Interviewer: The surface in question lies on a bacterial protein-L-isoaspartate O-methyltransferase, where a nanobody covers a patch of helices, strands and adjoining loops.

The target sequence is: MSNVDFDRQRNELVETGVCRLGVRDDAVLQAMRSVPREEFVSEAMREFAYRNAPLPIGSGQTISQPLIVAYMAEALELTATDRVLEIGAGSGYAAAVVSRIAKEVFTVERHRELADAARSRLERLGYDNVHVLHADGTLGWPEHAPFDAIVVSAGAPRVPPALLQQLVIGGRLVIPVGDQQHCQKLIRVTRRGEDDFQHEQLTDVRFVPLVGEAGWESTEE

The starting nanobody is: QVQLQESGGGLVQPGGSLRLSCAASGFTVSSFIMSWVRQAPGEGREWVSTIIAYSDNTYYADSVEGRFTIARDNVKNTLYLLMDSLKSDDTAVYYCARILLSVELDPYDYWGQGTQVTVSS

Backbone model:
Amino acid sequence: MSNVDFDRQRNELVETGVCRLGVRDDAVLQAMRSVPREEFVSEAMREFAYRNAPLPIGSGQTISQPLIVAYMAEALELTATDRVLEIGAGSGYAAAVVSRIAKEVFTVERHRELADAARSRLERLGYDNVHVLHADGTLGWPEHAPFDAIVVSAGAPRVPPALLQQLVIGGRLVIPVGDQQHCQKLIRVTRRGEDDFQHEQLTDVRFVPLVGEAGWESTEE
Amino acid sequence: QVQLQESGGGLVQPGGSLRLSCAASGFTVSSFIMSWVRQAPGEGREWVSTIIAYSDNTYYADSVEGRFTIARDNVKNTLYLLMDSLKSDDTAVYYCARILLSVELDPYDYWGQGTQVTVSS
């Protein structure tokens, strides 16, 4: 499929599958229109890139549904000066979207193959303000903390304490919380003061498990 | 088990009004993004309106804005579409749908059976 056809499909997905379903932040919509999702999936999956659905990317992981990427980016209330931490780089797609709004994106991926592939892809595509770390994402990225916003692209049993401590005051954290076998609740946490955190429920979601020291145990299955 | 059951359709004159209901079971309506979608004979499905989880933010297709209102009753666990100033172009089967933000599914993960609205003189 030609680049013109992907451009058309991308703009249609943003209108019909993102904007109409409640994501109205113009910066988020423009970011979604500017990132070529087809470059973040395998060759075999390119024709499905603009279905509003997750797609497999290896290591038991998926590239997230476009709607959820946009919804979570809007919930972070990003500005052009923000430094953003993402937990769960996956293919690098969500980091690329956020990088079109924020000043810098720091993304942590526990699967070495995914981390290496995402880093290489983001560099090749020219996303110079996205930084990838292969590590336990439940511990955040303390060397670059604090962050204005944190987004977690995997479901956790609870909010990892390290991530709360790595927010600036006024910062926002968006994370799915709940049981692996049921819908999780997507919540936003706003740091109001040193030990003052406001929680909001946003919607029910279903994500893959966040594995790590302050997350779920790995089953290696 | 998740179920969505629409009702309230019928035959109405142009300029008339109807209220559609979508009774939900197996989940809490307020915790999900919910939409109304319609399908006229021989046509594809057309998005009508969306209401956001845990808020009263609502969105409408251009063709119905100002005439239709989406709402929910959390006590009855029911989604509504209030339809005023109906036109012949509004004739369709109306479906309610649940939207789930998911790594495994299309966003529209459950649909009702639909209710027919017919606007004719």

How are its variants compared?

Designer: Structures and binding outcomes alike are computed, not measured. Each variant is built on the current lead, the best design so far, and compared with it. Numbering runs sequentially along each chain, with no antibody scheme.

Interviewer: In the binder's CDR3, L105 makes a backbone hydrogen bond to target Q65. What happens to binding with L105S?

Designer: It is predicted to improve, so this becomes the current lead. Serine keeps the same bond, and the contacts don't explain the gain. A small polar side chain may suit a spot where leucine has little to rest against.

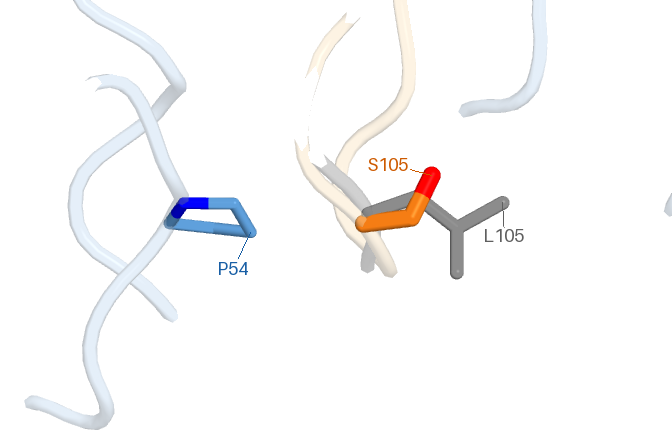
L105S is shown near target P54, with the old side chain gray, the new one orange and the target's residues blue. Dashes in these pictures mark polar contacts in a single prediction; only those that persist from model to model count as bonds in the text.

Interviewer: Binder P107 rests against target N52, Q65 and L67. Is P107S worth keeping?

Designer: No, predicted binding declines. Serine hydrogen-bonds to N52 through both backbone and side chain, and binder Y54 gains a bond to target K185. Those additions apparently cannot replace the proline ring's fit, or perhaps its stiffening of the loop.

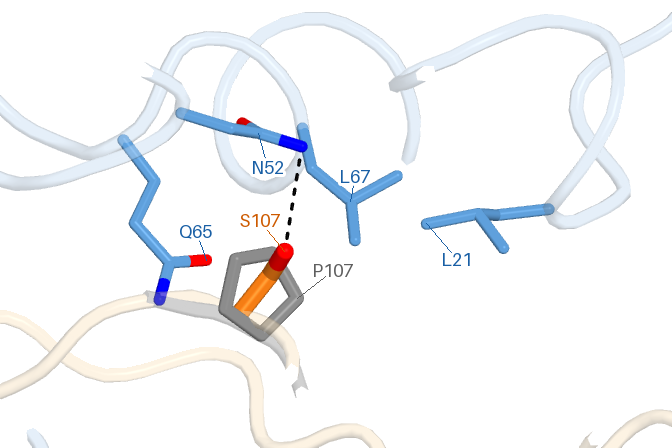
P107S is shown with target L21, N52, Q65 and L67.

Interviewer: Binder L101 sits among target L67, I68, Y71 and V205, its backbone bonded to that of R206. Does the nanobody bind better with L101R?

Designer: No, it is predicted to bind far worse. No reliable bound arrangement emerges, so there are no new contacts to describe. A long, charged side chain probably cannot settle into this hydrophobic pocket.

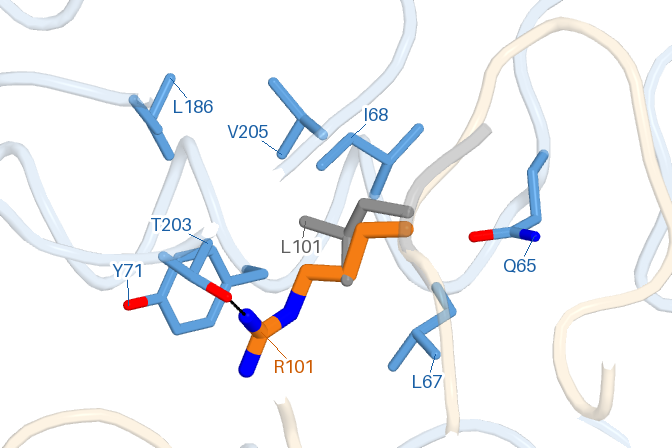
L101R is shown with target residues including L67, I68, Y71 and V205.

Interviewer: Binder V103 touches target F207 and shares a backbone hydrogen bond with R206. Would V103S hold the target more firmly?

Designer: No, about as firmly in the prediction, so valine stays. Serine keeps both contacts and adds hydrogen bonds to target T62 and V208. Its loop neighbors gain contacts too, while binder P107 loses target L67. New polar bonds may only repay the cost of shedding water.

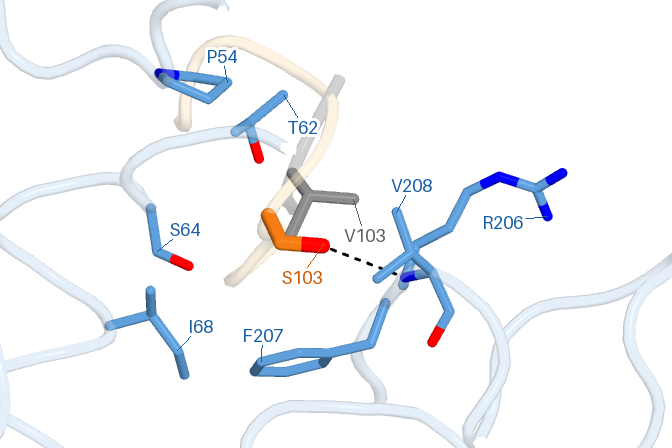
V103S appears with target T62, R206, F207 and V208.

Interviewer: Binder L100 lies against target V205, and its backbone bonds to Q65. Does L100W tighten or loosen binding?

Designer: Seemingly neither, as modelled, and leucine stays. Tryptophan preserves both contacts and also reaches target R206. There appears to be room for a large ring, but little reward for it.

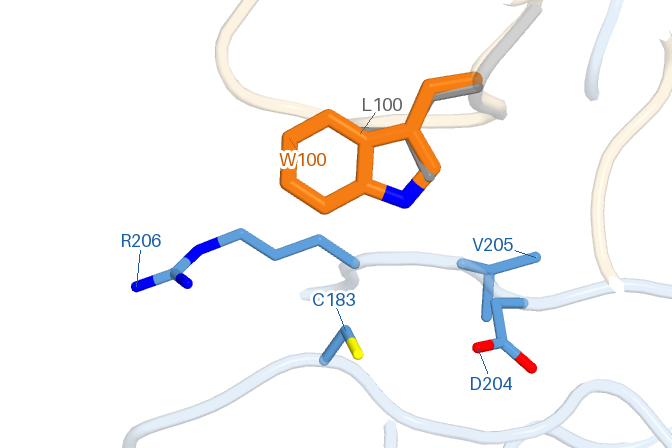
L100W is drawn beside target D204, V205 and R206.

Interviewer: In CDR2, binder I52 only grazes target L21, G22 and Y71. Would I52R bind any differently from the current lead?

Designer: Yes, it is expected to bind more strongly, and the edit is carried forward. Arginine lies against target G22 and Y71, hydrogen-bonds to Y71 and the G22 backbone, and forms a salt bridge with E74. Its length and charged tip likely engage polar partners that isoleucine cannot use.

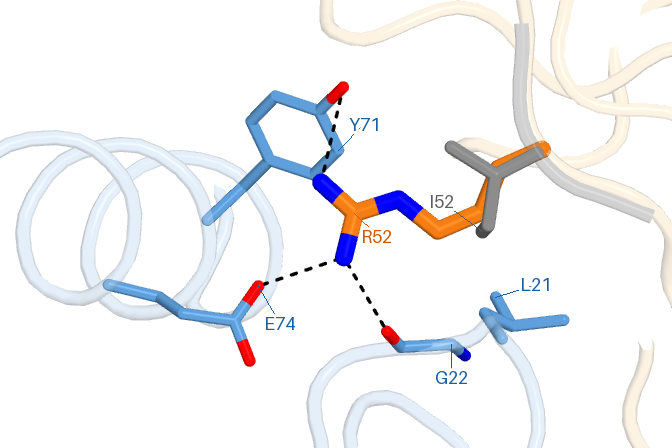
I52R is shown with target L21, G22, Y71 and E74.

Interviewer: Back in CDR3, binder S102 makes a backbone hydrogen bond to target Q65. What happens if we go with S102L?

Designer: Predicted binding gets much weaker. Leucine keeps that bond and touches target P54, I68, R206 and F207, while binder L101 gains target T203. But binder L100 loses its bond to Q65, and binder V103 loses both R206 and F207. The added bulk seems to lever the surrounding loop out of place.

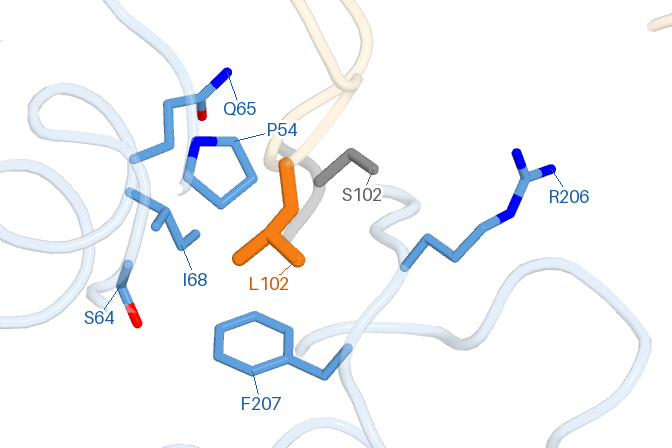
S102L appears among target P54, Q65, I68, R206 and F207.

Interviewer: In CDR1, binder F32 leans on target D204. Would F32E be worth adopting?

Designer: No, computed binding declines. Glutamate still touches D204, bringing two negative charges together. Binder L100 gains contact with D204, but binder S31 loses its backbone bond to target T203. Repulsion is the likely cause.

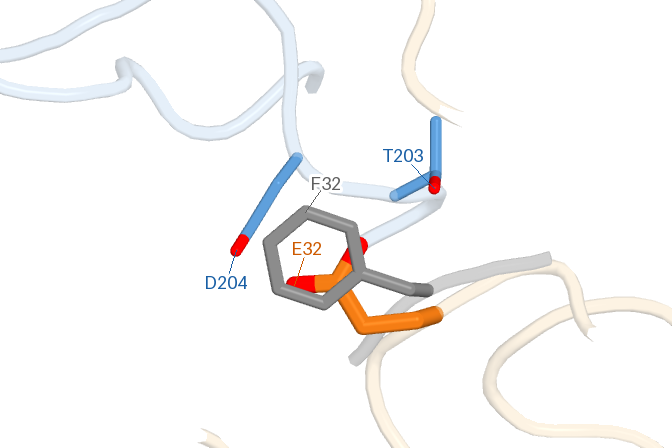
F32E is drawn beside target T203 and D204.

Interviewer: Binder E104, in CDR3, lies against target R206 and forms a salt bridge with it. Is binding better with E104Y?

Designer: Yes, it is predicted to be better, and this variant becomes the current lead. Tyrosine gives up the salt bridge but stays against R206, which binder L100 now touches too. A broad aromatic face may suit this arginine better than an opposite charge does, possibly through a cation-pi interaction.

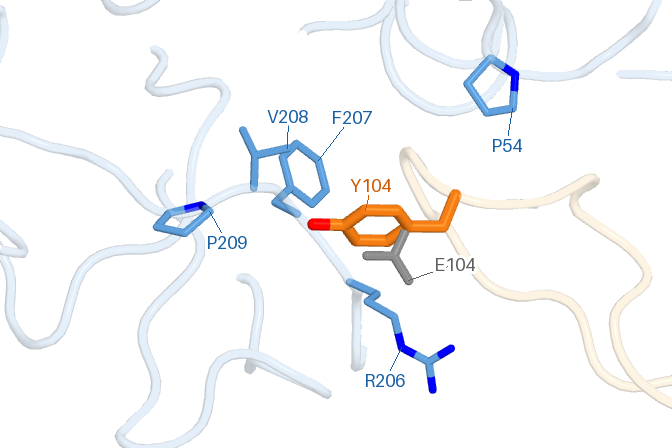
E104Y is shown with target P54, R206, F207 and V208.

Interviewer: So binder L100 now touches target V205 and R206, besides its backbone bond to Q65. Would L100E give a firmer hold?

Designer: No, the modelled hold is about as firm as before, and the edit is left out. Glutamate keeps Q65 and R206 but loses V205. Since leucine, tryptophan and glutamate fare alike, the backbone bond they share probably matters more than the side chain.

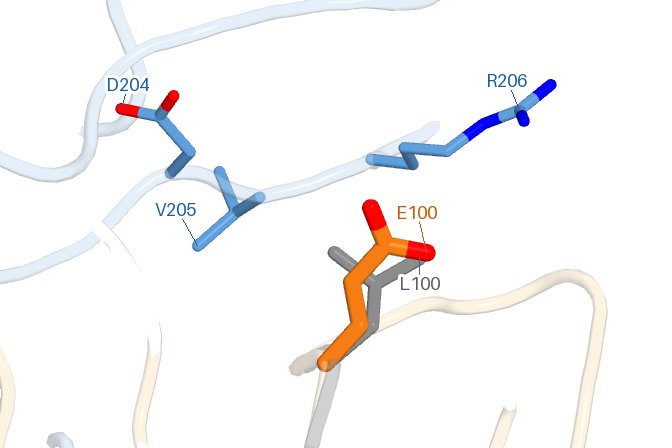
L100E appears beside target D204, V205 and R206.

Interviewer: Binder L101 still contacts target L67, I68, Y71, V205 and the R206 backbone. With L101D, is binding tightened or loosened?

Designer: Greatly loosened, by the look of the prediction. As with arginine, the nanobody cannot be placed with confidence. Both signs of charge fare badly, which suggests that the pocket resists burying charge at all.

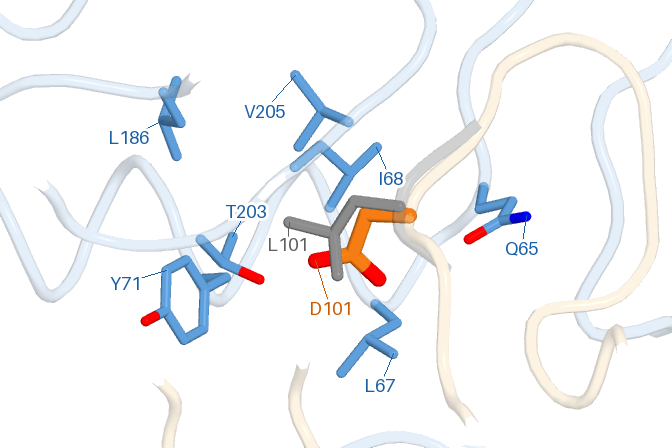
L101D is drawn among target L67, I68, Y71 and V205.

Interviewer: Binder S31, in CDR1, bonds through its backbone to target T203 and D204, and through its hydroxyl to D204. Would S31H bind any differently?

Designer: No, essentially no differently in the prediction, so serine stays. Histidine retains both backbone bonds and rests against D204 in place of the hydroxyl's bond. Here too, the backbone may do most of the work.

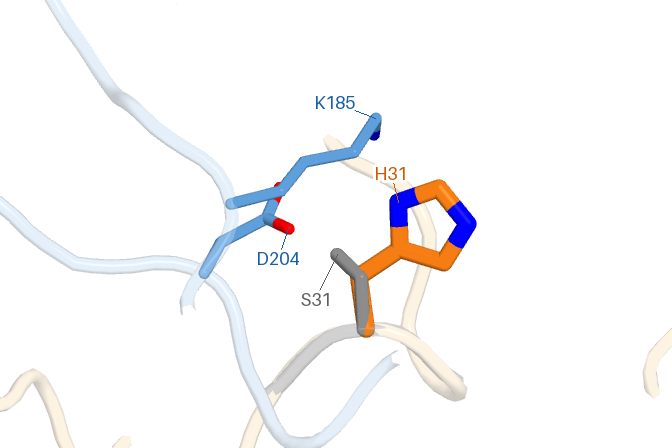
S31H is shown beside target K185 and D204.

Interviewer: Returning to binder L101, in its pocket of target L67, I68, Y71 and V205, what happens with L101V?

Designer: Computed binding gets weaker, though less drastically than with a charged residue. Valine keeps L67, I68, V205 and the backbone bond to target R206, but loses Y71. Binder Y104 and P107 pick up target F207 and L21, respectively. Valine seems suitably nonpolar but too short to fill the pocket.

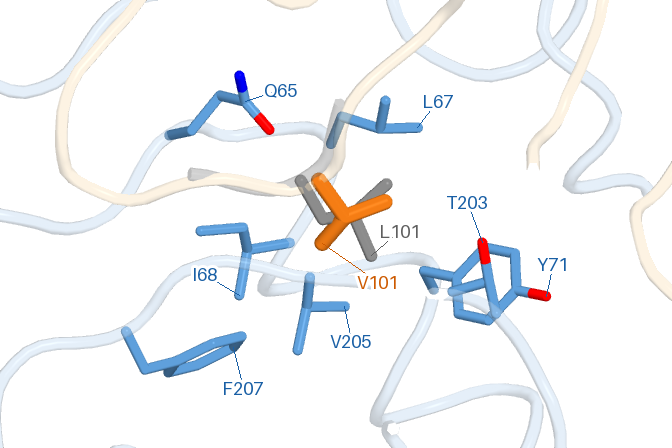
L101V appears with target L67, I68, Y71 and V205.

Interviewer: Binder V103 still meets target F207 and the R206 backbone. Is V103I worth keeping?

Designer: Not especially; predicted binding barely changes, and valine remains. Isoleucine keeps those contacts and adds target V208, while binder L100 loses target R206. As with serine, the preserved backbone bond and F207 contact may be what counts.

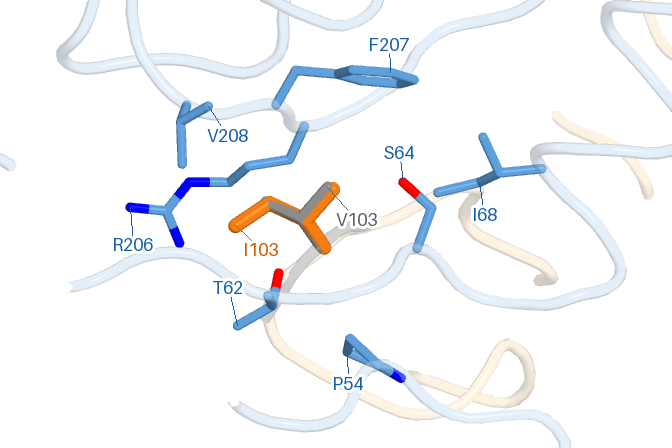
V103I is drawn with target R206, F207 and V208.

Interviewer: Binder Y104 lies against target R206. Does the nanobody bind better with Y104T?

Designer: No, it is expected to bind worse. Threonine only brushes target P54 and R206. It probably lacks the reach and flat surface that tyrosine offers the arginine.

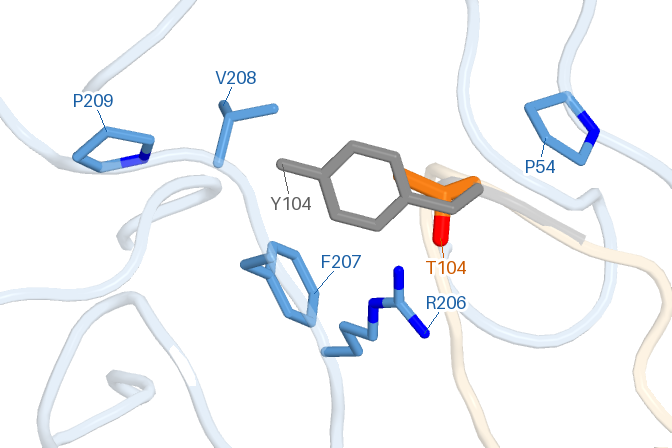
Y104T is shown with target P54, R206, F207 and V208.

Interviewer: Which design ranks best overall?

Designer: The one carrying I52R, E104Y and L105S. Its predicted binding is far better than that of the starting nanobody, and its interface is modelled with confidence.

Its sequence is: QVQLQESGGGLVQPGGSLRLSCAASGFTVSSFIMSWVRQAPGEGREWVSTIRAYSDNTYYADSVEGRFTIARDNVKNTLYLLMDSLKSDDTAVYYCARILLSVYSDPYDYWGQGTQVTVSS

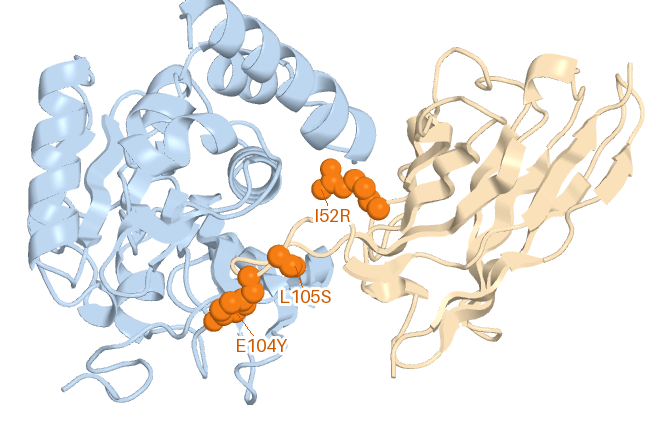
The whole final complex is shown with the target pale blue, the binder pale orange and the side chains that differ from the start as orange spheres.

Interviewer: What does this target want from a binder?

Designer: The predictions favor a CDR3 anchored by leucine at 101, filling the pocket of target L67, I68, Y71 and V205, with backbone bonds to target Q65 and R206. Along that binder loop, they favor a small residue at 102, tyrosine at 104, serine over leucine at 105 and proline at 107. In CDR2, they favor a long, positive side chain at 52 that reaches target E74. Binder positions 31, 100 and 103 tolerate the substitutions tried, all of which preserve their backbone bonds.

They disfavor charge or a shorter side chain at binder 101, bulk at 102, a short residue at 104 and an acid at 32 beside target D204. Extra contacts alone are a poor guide, especially when they cost the loop its backbone hydrogen bonds.